The target was a RING-type domain-containing protein from Dreissena polymorpha.

Target sequence: MEKKTHLLDILDANAPQQTIEDIMRENEEMKQRLMCTVCLDKFRCIVFLPCRHLLACEQCGLPVNTCMRCNTMVKEHMKVIRAVSN

Starting nanobody, numbered sequentially along the chain: QVQLQESGGGLVQAGGSLRLSCAASGTTFIIPLMGWYRQAPGKEREFVATIFSDGSTTYADSVKGRFTISRDNAKNTVYLQMNSLKPEDTAVYYCAVLILDGDEKRYWGQGTQVTVSS

The predicted pose of the binder on its target:
């Protein structure tokens, strides 16, 4: 009967469900932040120096001369390798 | 909240030209990254061209030399001049902008159809 699910509905709606939903949304946002902001197809791997922002893959990031996040002139392009999480 | 309106799509013969426009509203700041993406039926969306706030541009290899992206900061508008069109350029073209104020917020237009007949 719905009485048992009332407690589960409260837990799902207010605590476990919303918490799980928040975790899944944060995870998807993190995955999107792994993708190049320009092509949306390859992983980010170019850090702009000196500002240290990671926003683009190699192909898209090497031509960038001004960081699109902070407008700092890019003096160096540093390629980084992303570790695969377990 | 940023809103995007594309225009300029249509039907054109191979070898022809079209100019797409995308006006951004809902912000008074210069948008850091504006660009065009496209999706053909049954295919994944692909990058076409991007223009940065400093005016620099990046193009997909498949469109280099044929397409030119530009922007008008006074109108918050990005353009895509498409020349020497081929049937393989047929797709829905989407304008997109990226706002990097805190969260990375990307906004998409509704798309405009470009059809290139052989």
């Amino acid at each position: 009967m719905e009485k048992k699910t009332h407690l589960l509905d409260i837990l799902d709606a207010n605590a476990p469900q919303q918490t799980i939903e928040d975790i899944m949304r944060e995870n998807e946002e993190m995955k999107q932040r792994l993708m190049c902001t320009v092509c949306l197809d390859k992983f980010r791997c170019i850090v702009f120096l000196p500002c240290r922002h990671l926003l683009a893959c190699e192909q898209c990031g090497l031509p960038v001369n001004t960081c699109m996040r902070c407008n700092t002139m890019v003096k160096e392009h540093m390629k980084v390798i992303r570790a695969v999480s377990n | 909240q940023v809103q995007l309106q594309e225009s300029g799509g249509g039907l054109v013969q191979a070898g022809g030209s079209l100019r797409l426009s995308c006006a951004a509203s809902g912000t008074t700041f210069i948008i850091p990254l504006m660009g065009w993406y496209r999706q053909a039926p049954g295919k994944e969306r692909e990058f076409v061209a991007t223009i940065f706030s400093d005016g620099s541009t990046t193009y997909a290899d498949s469109v280099k030399g044929r397409f030119t992206i530009s922007r008008d900061n006074a109108k918050n508008t990005v353009y895509l001049q498409m020349n020497s069109l081929k049937p393989e350029d047929t797709a829905v073209y989407y304008c997109a902008v990226l706002i990097l104020d805190g969260d990375e917020k990307r906004y998409w237009g509704q798309g405009t159809q470009v059809t290139v007949s052989s």

All structures and outcomes here were computed by structure prediction, not measured in an assay.

## Mutant 1: E104W

Against the starting design, E104W likely lost on binding. E104, in the binder's CDR3, had formed salt bridges with target R44 and R69. Tryptophan put a large neutral ring where a negative charge had met two arginines, which may explain the loss. The mutant could not be placed reliably on the target, so its new contacts were unknown.

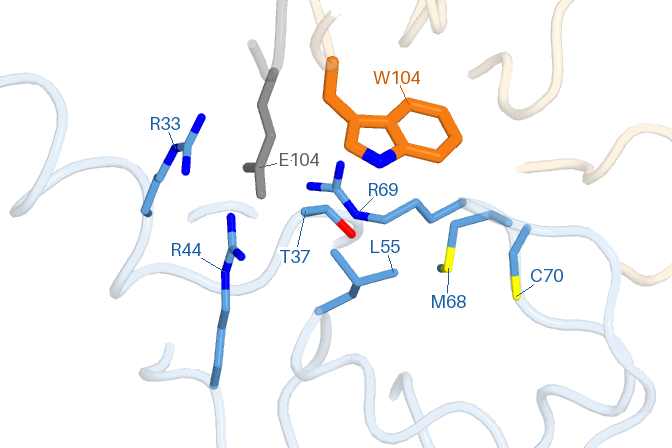
E104W laid onto the earlier pose near target R44 and R69, with the old side chain gray, the new one orange and target residues blue. Only one of the repeated predictions is pictured each time, with dashes for its possible hydrogen bonds; the description keeps to bonds found in a majority of the models.

## Mutant 2: P32E and F52G

With P32E and F52G, the binder was predicted to grip the target worse than the starting design did. F52 in CDR2 had rested against target V64 and M68, while P32 in CDR1 only grazed that methionine. No dependable pose emerged. Glycine removed a hydrophobic ring and glutamate brought charge near a nonpolar side chain, so either could have hurt.

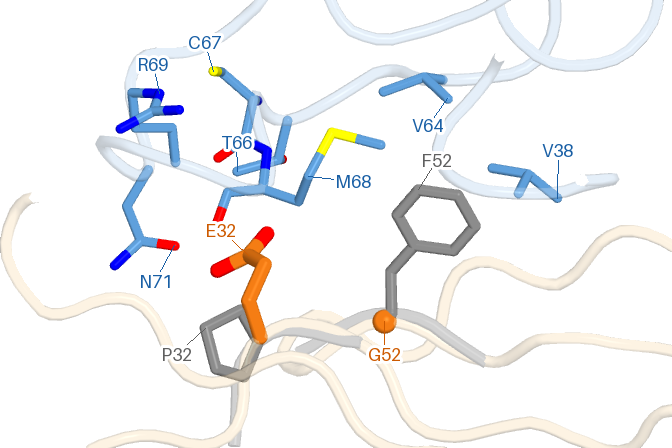
F52G and P32E laid onto the earlier pose near target V64 and M68.

## Mutant 3: E104N

In silico, E104N lowered affinity relative to the starting design. Asparagine is polar and compact, but lacks the charge for salt bridges with target R44 and R69. Although its contacts were unresolved, this result suggested that lost charge, more than added bulk, was the trouble at binder position 104.

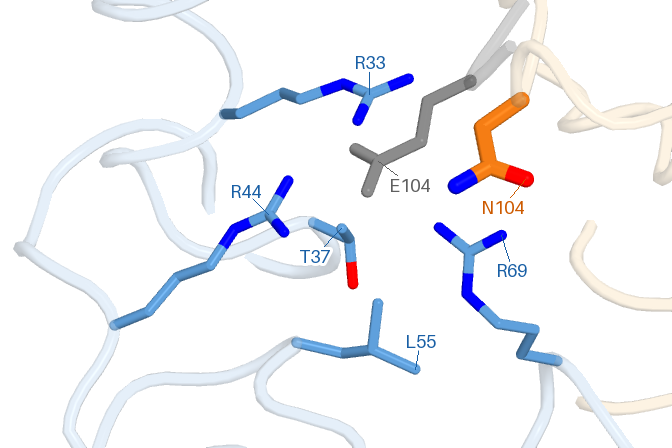
E104N laid onto the earlier pose near target R44 and R69.

## Mutant 4: P32L and S53I

Compared with the starting design, P32L with S53I likely weakened binding. Both binder residues had been peripheral, with P32 brushing target M68 and S53, in CDR2, brushing target N71. The larger hydrophobic side chains yielded no trustworthy pose, and such faint original contacts did not explain the loss. The starting sequence remained the working design.

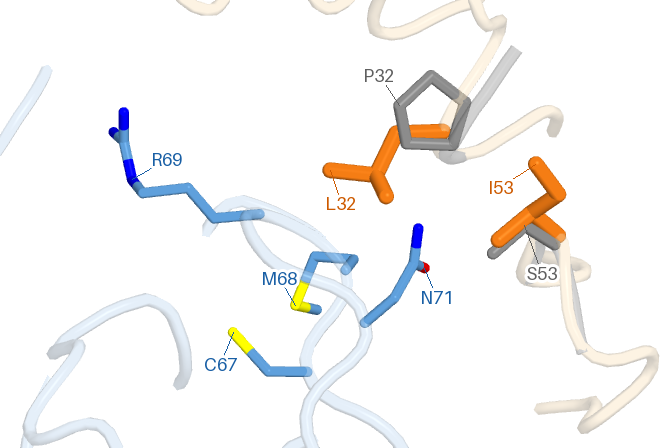
P32L and S53I laid onto the earlier pose near target M68 and N71.

## Mutant 5: F52Y

With F52Y, the binder was predicted to grip the target better. The CDR2 phenylalanine had lain against target V64 and M68. Tyrosine kept V64, exchanged M68 for V38 and hydrogen-bonded to the backbone of target C60. Its hydroxyl plausibly anchored the ring without sacrificing hydrophobic contact.

Nearby, binder S56 gained a hydrogen bond to the backbone of target P63. Binder T58 and Y59 both reached target Q59, the first by packing and the second through a backbone hydrogen bond, while binder D54 lost its bond to target T66. This mutant became the working design.

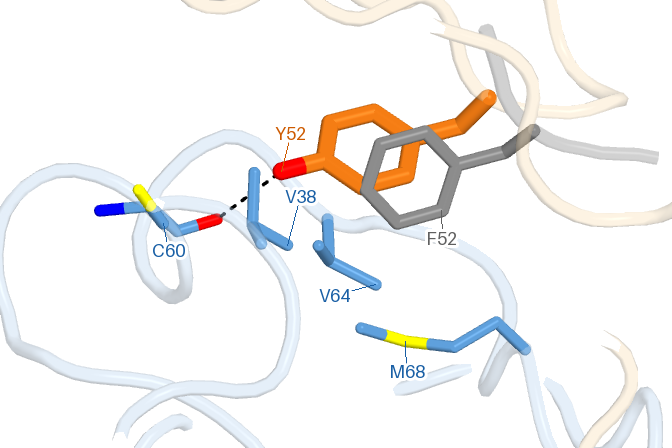
F52Y with target V38, C60, V64 and M68.

## Mutant 6: S56I and E104Y

In silico, S56I with E104Y lowered affinity sharply from that of the working design. S56 in CDR2 had hydrogen-bonded to target N65 and the P63 backbone, and binder E104 had paired with target R44 and R69. The mutant's placement was uncertain. Isoleucine lacks the hydroxyl and tyrosine the charge, so polar contacts probably suffered in both loops.

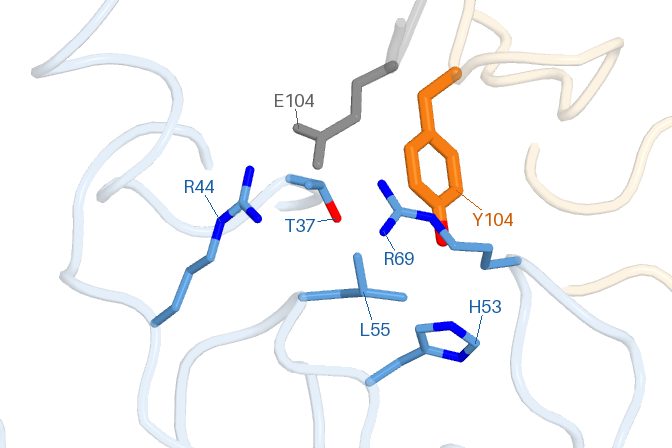
E104Y laid onto the earlier pose near target R44, L55 and R69.

## Mutant 7: L33I, T50Q and D54Y

Against the working design, L33I, T50Q and D54Y together likely lost heavily on binding. L33 in CDR1 had contacted target M68. In CDR2, T50 had sat against target V38, and D54 had skimmed target N65 and T66. A longer polar glutamine may have fitted poorly beside the valine, but with three edits and no reliable pose, the cause stayed open.

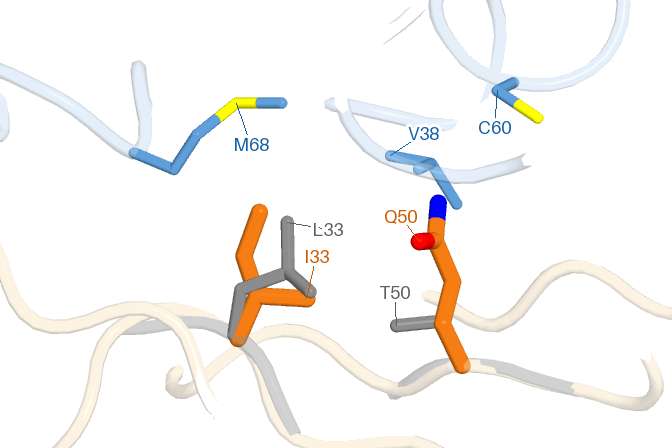
T50Q and L33I laid onto the earlier pose near target V38, C60 and M68.

## Mutant 8: S56R and R106L

With S56R and R106L, the predicted grip was far worse than the working design's. R106 in CDR3 had hydrogen-bonded to the backbone of target T37 and leaned on target L40. Leucine could offer packing but no side-chain hydrogen bond, and arginine may have been too long to replace serine beside target P63 and N65. The new contacts could not be established.

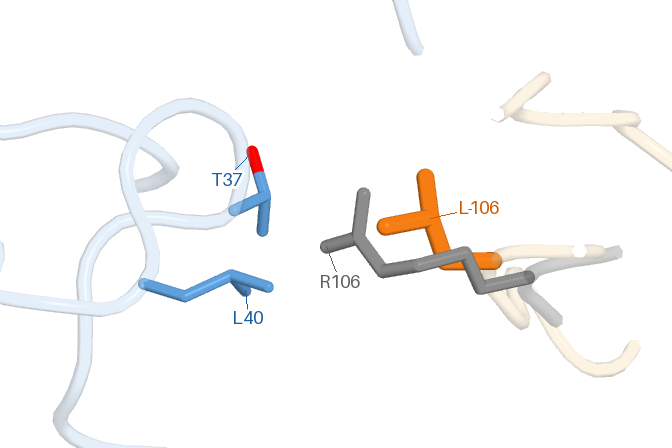
R106L laid onto the earlier pose near target T37 and L40.

## Mutant 9: Y52W, L100S and G102K

Y52W, L100S and G102K cut computed affinity far below that of the working design. Tryptophan removed the hydroxyl suited to bonding with the backbone of target C60. In CDR3, serine replaced a leucine that had covered target L55, M68 and R69, and lysine added positive charge where G102 had grazed target R69. Any of these could have contributed, and no convincing pose distinguished them.

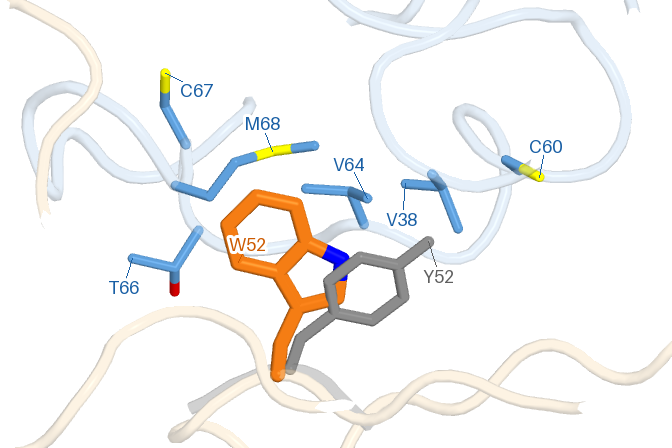
Y52W laid onto the earlier pose near target V38, C60 and V64.

## Mutant 10: T58V and L100M

Against the working design, T58V with L100M likely won on binding. In CDR2, valine kept threonine's contacts with target Q59 and C60 and added P63, a suitable partner for a nonpolar side chain. In CDR3, the flexible methionine retained target L55, M68 and R69 and also reached T37, although binder L33 eased away from target M68. Broader packing may explain the gain, but neither edit was tested alone. Both were carried forward.

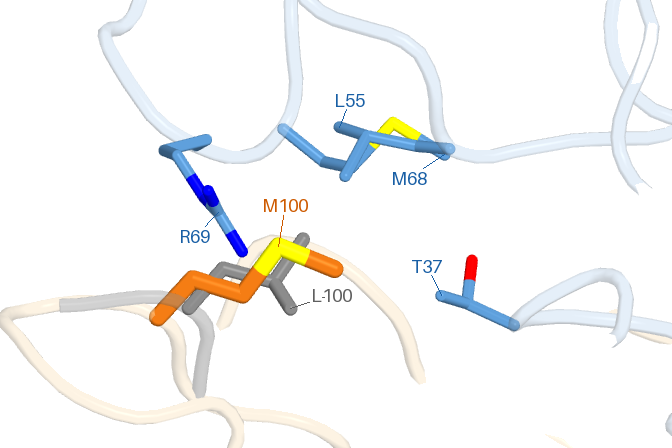
L100M with target T37, L55, M68 and R69.

## Mutant 11: E104P

With E104P, the binder was predicted to hold the target far less well than the new working design. Proline could not reproduce glutamate's salt bridges to target R44 and R69, and its constrained backbone may also have distorted CDR3. The modelled complex was too uncertain to confirm that.

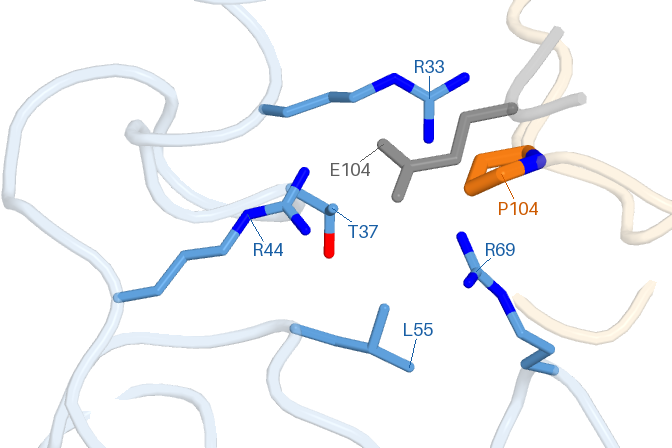
E104P laid onto the earlier pose near target R44 and R69.

## Mutant 12: L33F and E104P

In silico, L33F with E104P greatly lowered affinity relative to the working design. Binder L33 had been only in light contact with target T37, V38 and M68, and where the phenylalanine settled was unclear. E104P, which removed the partner of target R44 and R69, had caused a large loss alone, so this mutant said little about L33F.

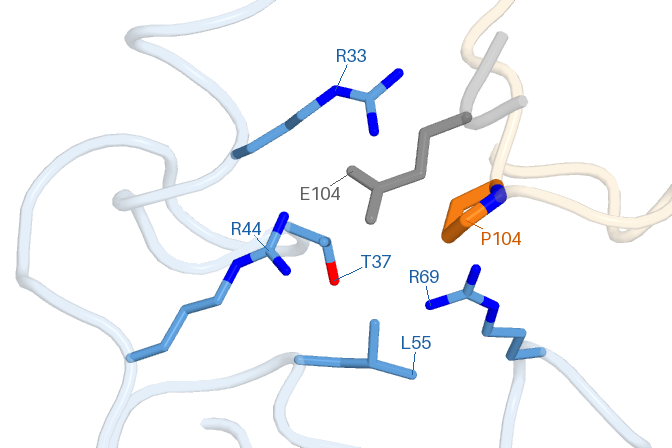
E104P with target T37, R44, L55 and R69.

## Mutant 13: L98F

Set against the working design, L98F likely lost on binding by a wide margin. The CDR3 leucine had packed against target T37, and phenylalanine did too, while binder S56 lost its packing with target P63. The rigid ring may have shifted how the binder sat, but these modest contact changes did not explain so large a drop.

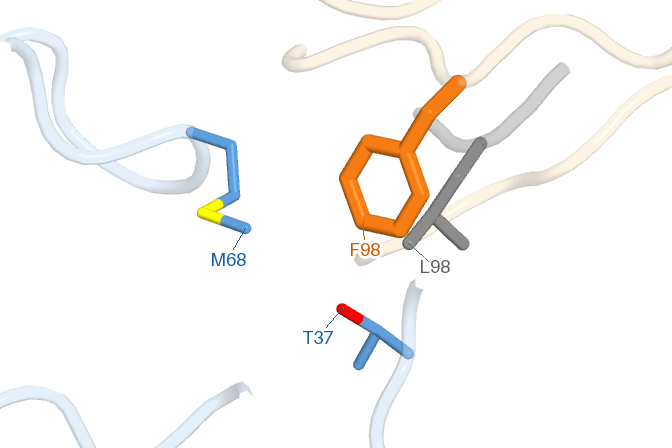
L98F with target T37 and M68.

## Mutant 14: L33F, M100L and E104P

With L33F, M100L and E104P, the expected grip was much weaker than the working design's. Binder M100, which had spanned target T37, L55, M68 and R69, reverted to leucine, and the lightly engaged L33 grew larger. No credible pose showed their effects. The proline, with its loss of both salt bridges, was probably enough to account for the result.

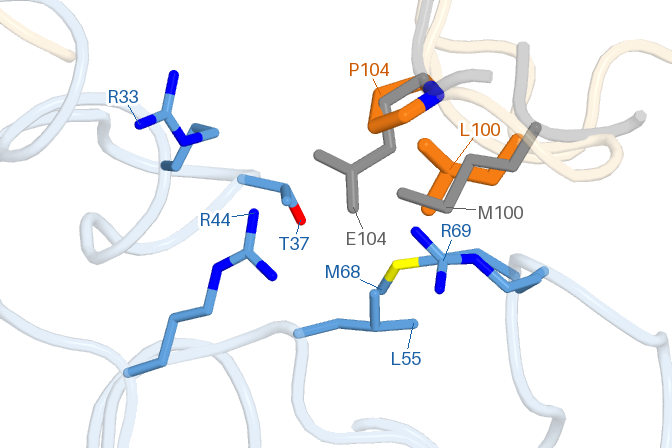
M100L and E104P with target R44, L55, M68 and R69.

## Mutant 15: L98F and M100L

L98F with M100L left computed affinity far below that of the working design. Binder F98 now scarcely reached target T37, and L100 kept target M68 and R69 but gave up methionine's contacts with T37 and L55. Binder L33 regained its packing with target M68. Thinner CDR3 coverage may have mattered, although L98F had already been very costly alone. Neither edit was kept.

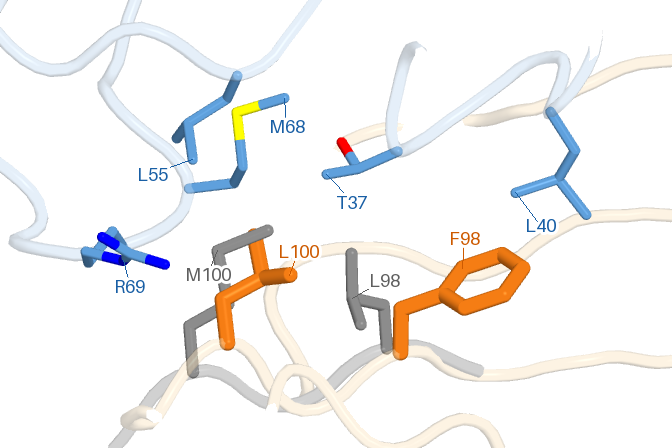
M100L and L98F with target T37, L55, M68 and R69.

## Mutant 16: L33F, M100W and K105R

Against the working design, L33F, M100W and K105R together likely won on binding. Binder F33 pressed against target T37, V38 and M68, which leucine had only brushed. W100 kept methionine's contacts with target L55, M68 and R69, but not T37. Neither lysine nor arginine at CDR3 position 105 touched the target consistently.

Binder S56 lost its hydrogen bond and packing with target P63, and binder E104 lost its salt bridge to target R69. The two aromatic rings may have compensated by filling space around target M68, though no single edit could be credited. All three were kept.

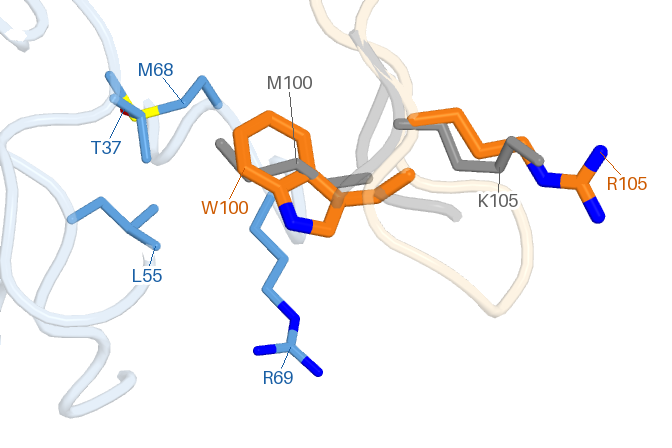
M100W and K105R with target T37, L55, M68 and R69.

## The design and its interface

The best design was mutant 16, carrying L33F, F52Y, T58V, L100W and K105R relative to the start. Its predicted binding was far better than the starting design's, and its interface was modelled with moderate confidence.

Final sequence: QVQLQESGGGLVQAGGSLRLSCAASGTTFIIPFMGWYRQAPGKEREFVATIYSDGSTVYADSVKGRFTISRDNAKNTVYLQMNSLKPEDTAVYYCAVLIWDGDERRYWGQGTQVTVSS

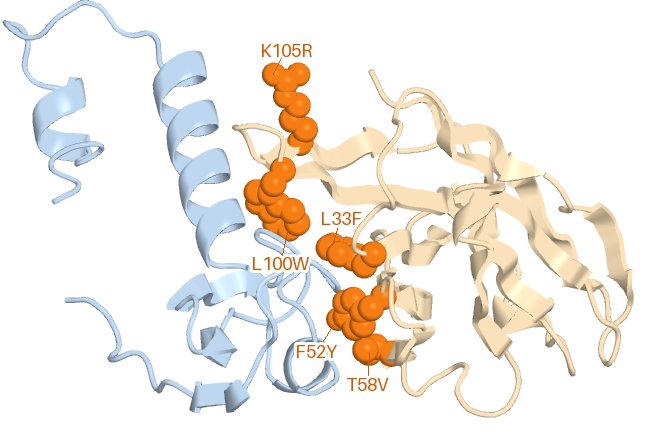
The whole final complex, with the target pale blue, the binder pale orange and side chains that differ from the start as orange spheres.

The predictions favored broad hydrophobic coverage supported by hydrogen bonds to the target's backbone. That meant tyrosine at binder position 52, against target V38 and V64 and bonded to C60. In combination with other edits, it also meant aromatics at binder 33 and 100 around target M68, and valine at binder 58 beside target P63. The unchanged binder residues Y37, F47, T50, L98, R106 and W108 covered the target loop from T37 to L40, with Y37 and R106 bonding to its backbone.

The predictions disfavored phenylalanine at binder 98 and every replacement tried for binder E104, so glutamate remained the safer choice there, even though it was not a main contact in the final complex. Mutants that put glycine or tryptophan at binder 52 or serine at 100, or that replaced P32, T50, S56 or R106, also fared worse, but those cautions were less certain because the edits never came alone.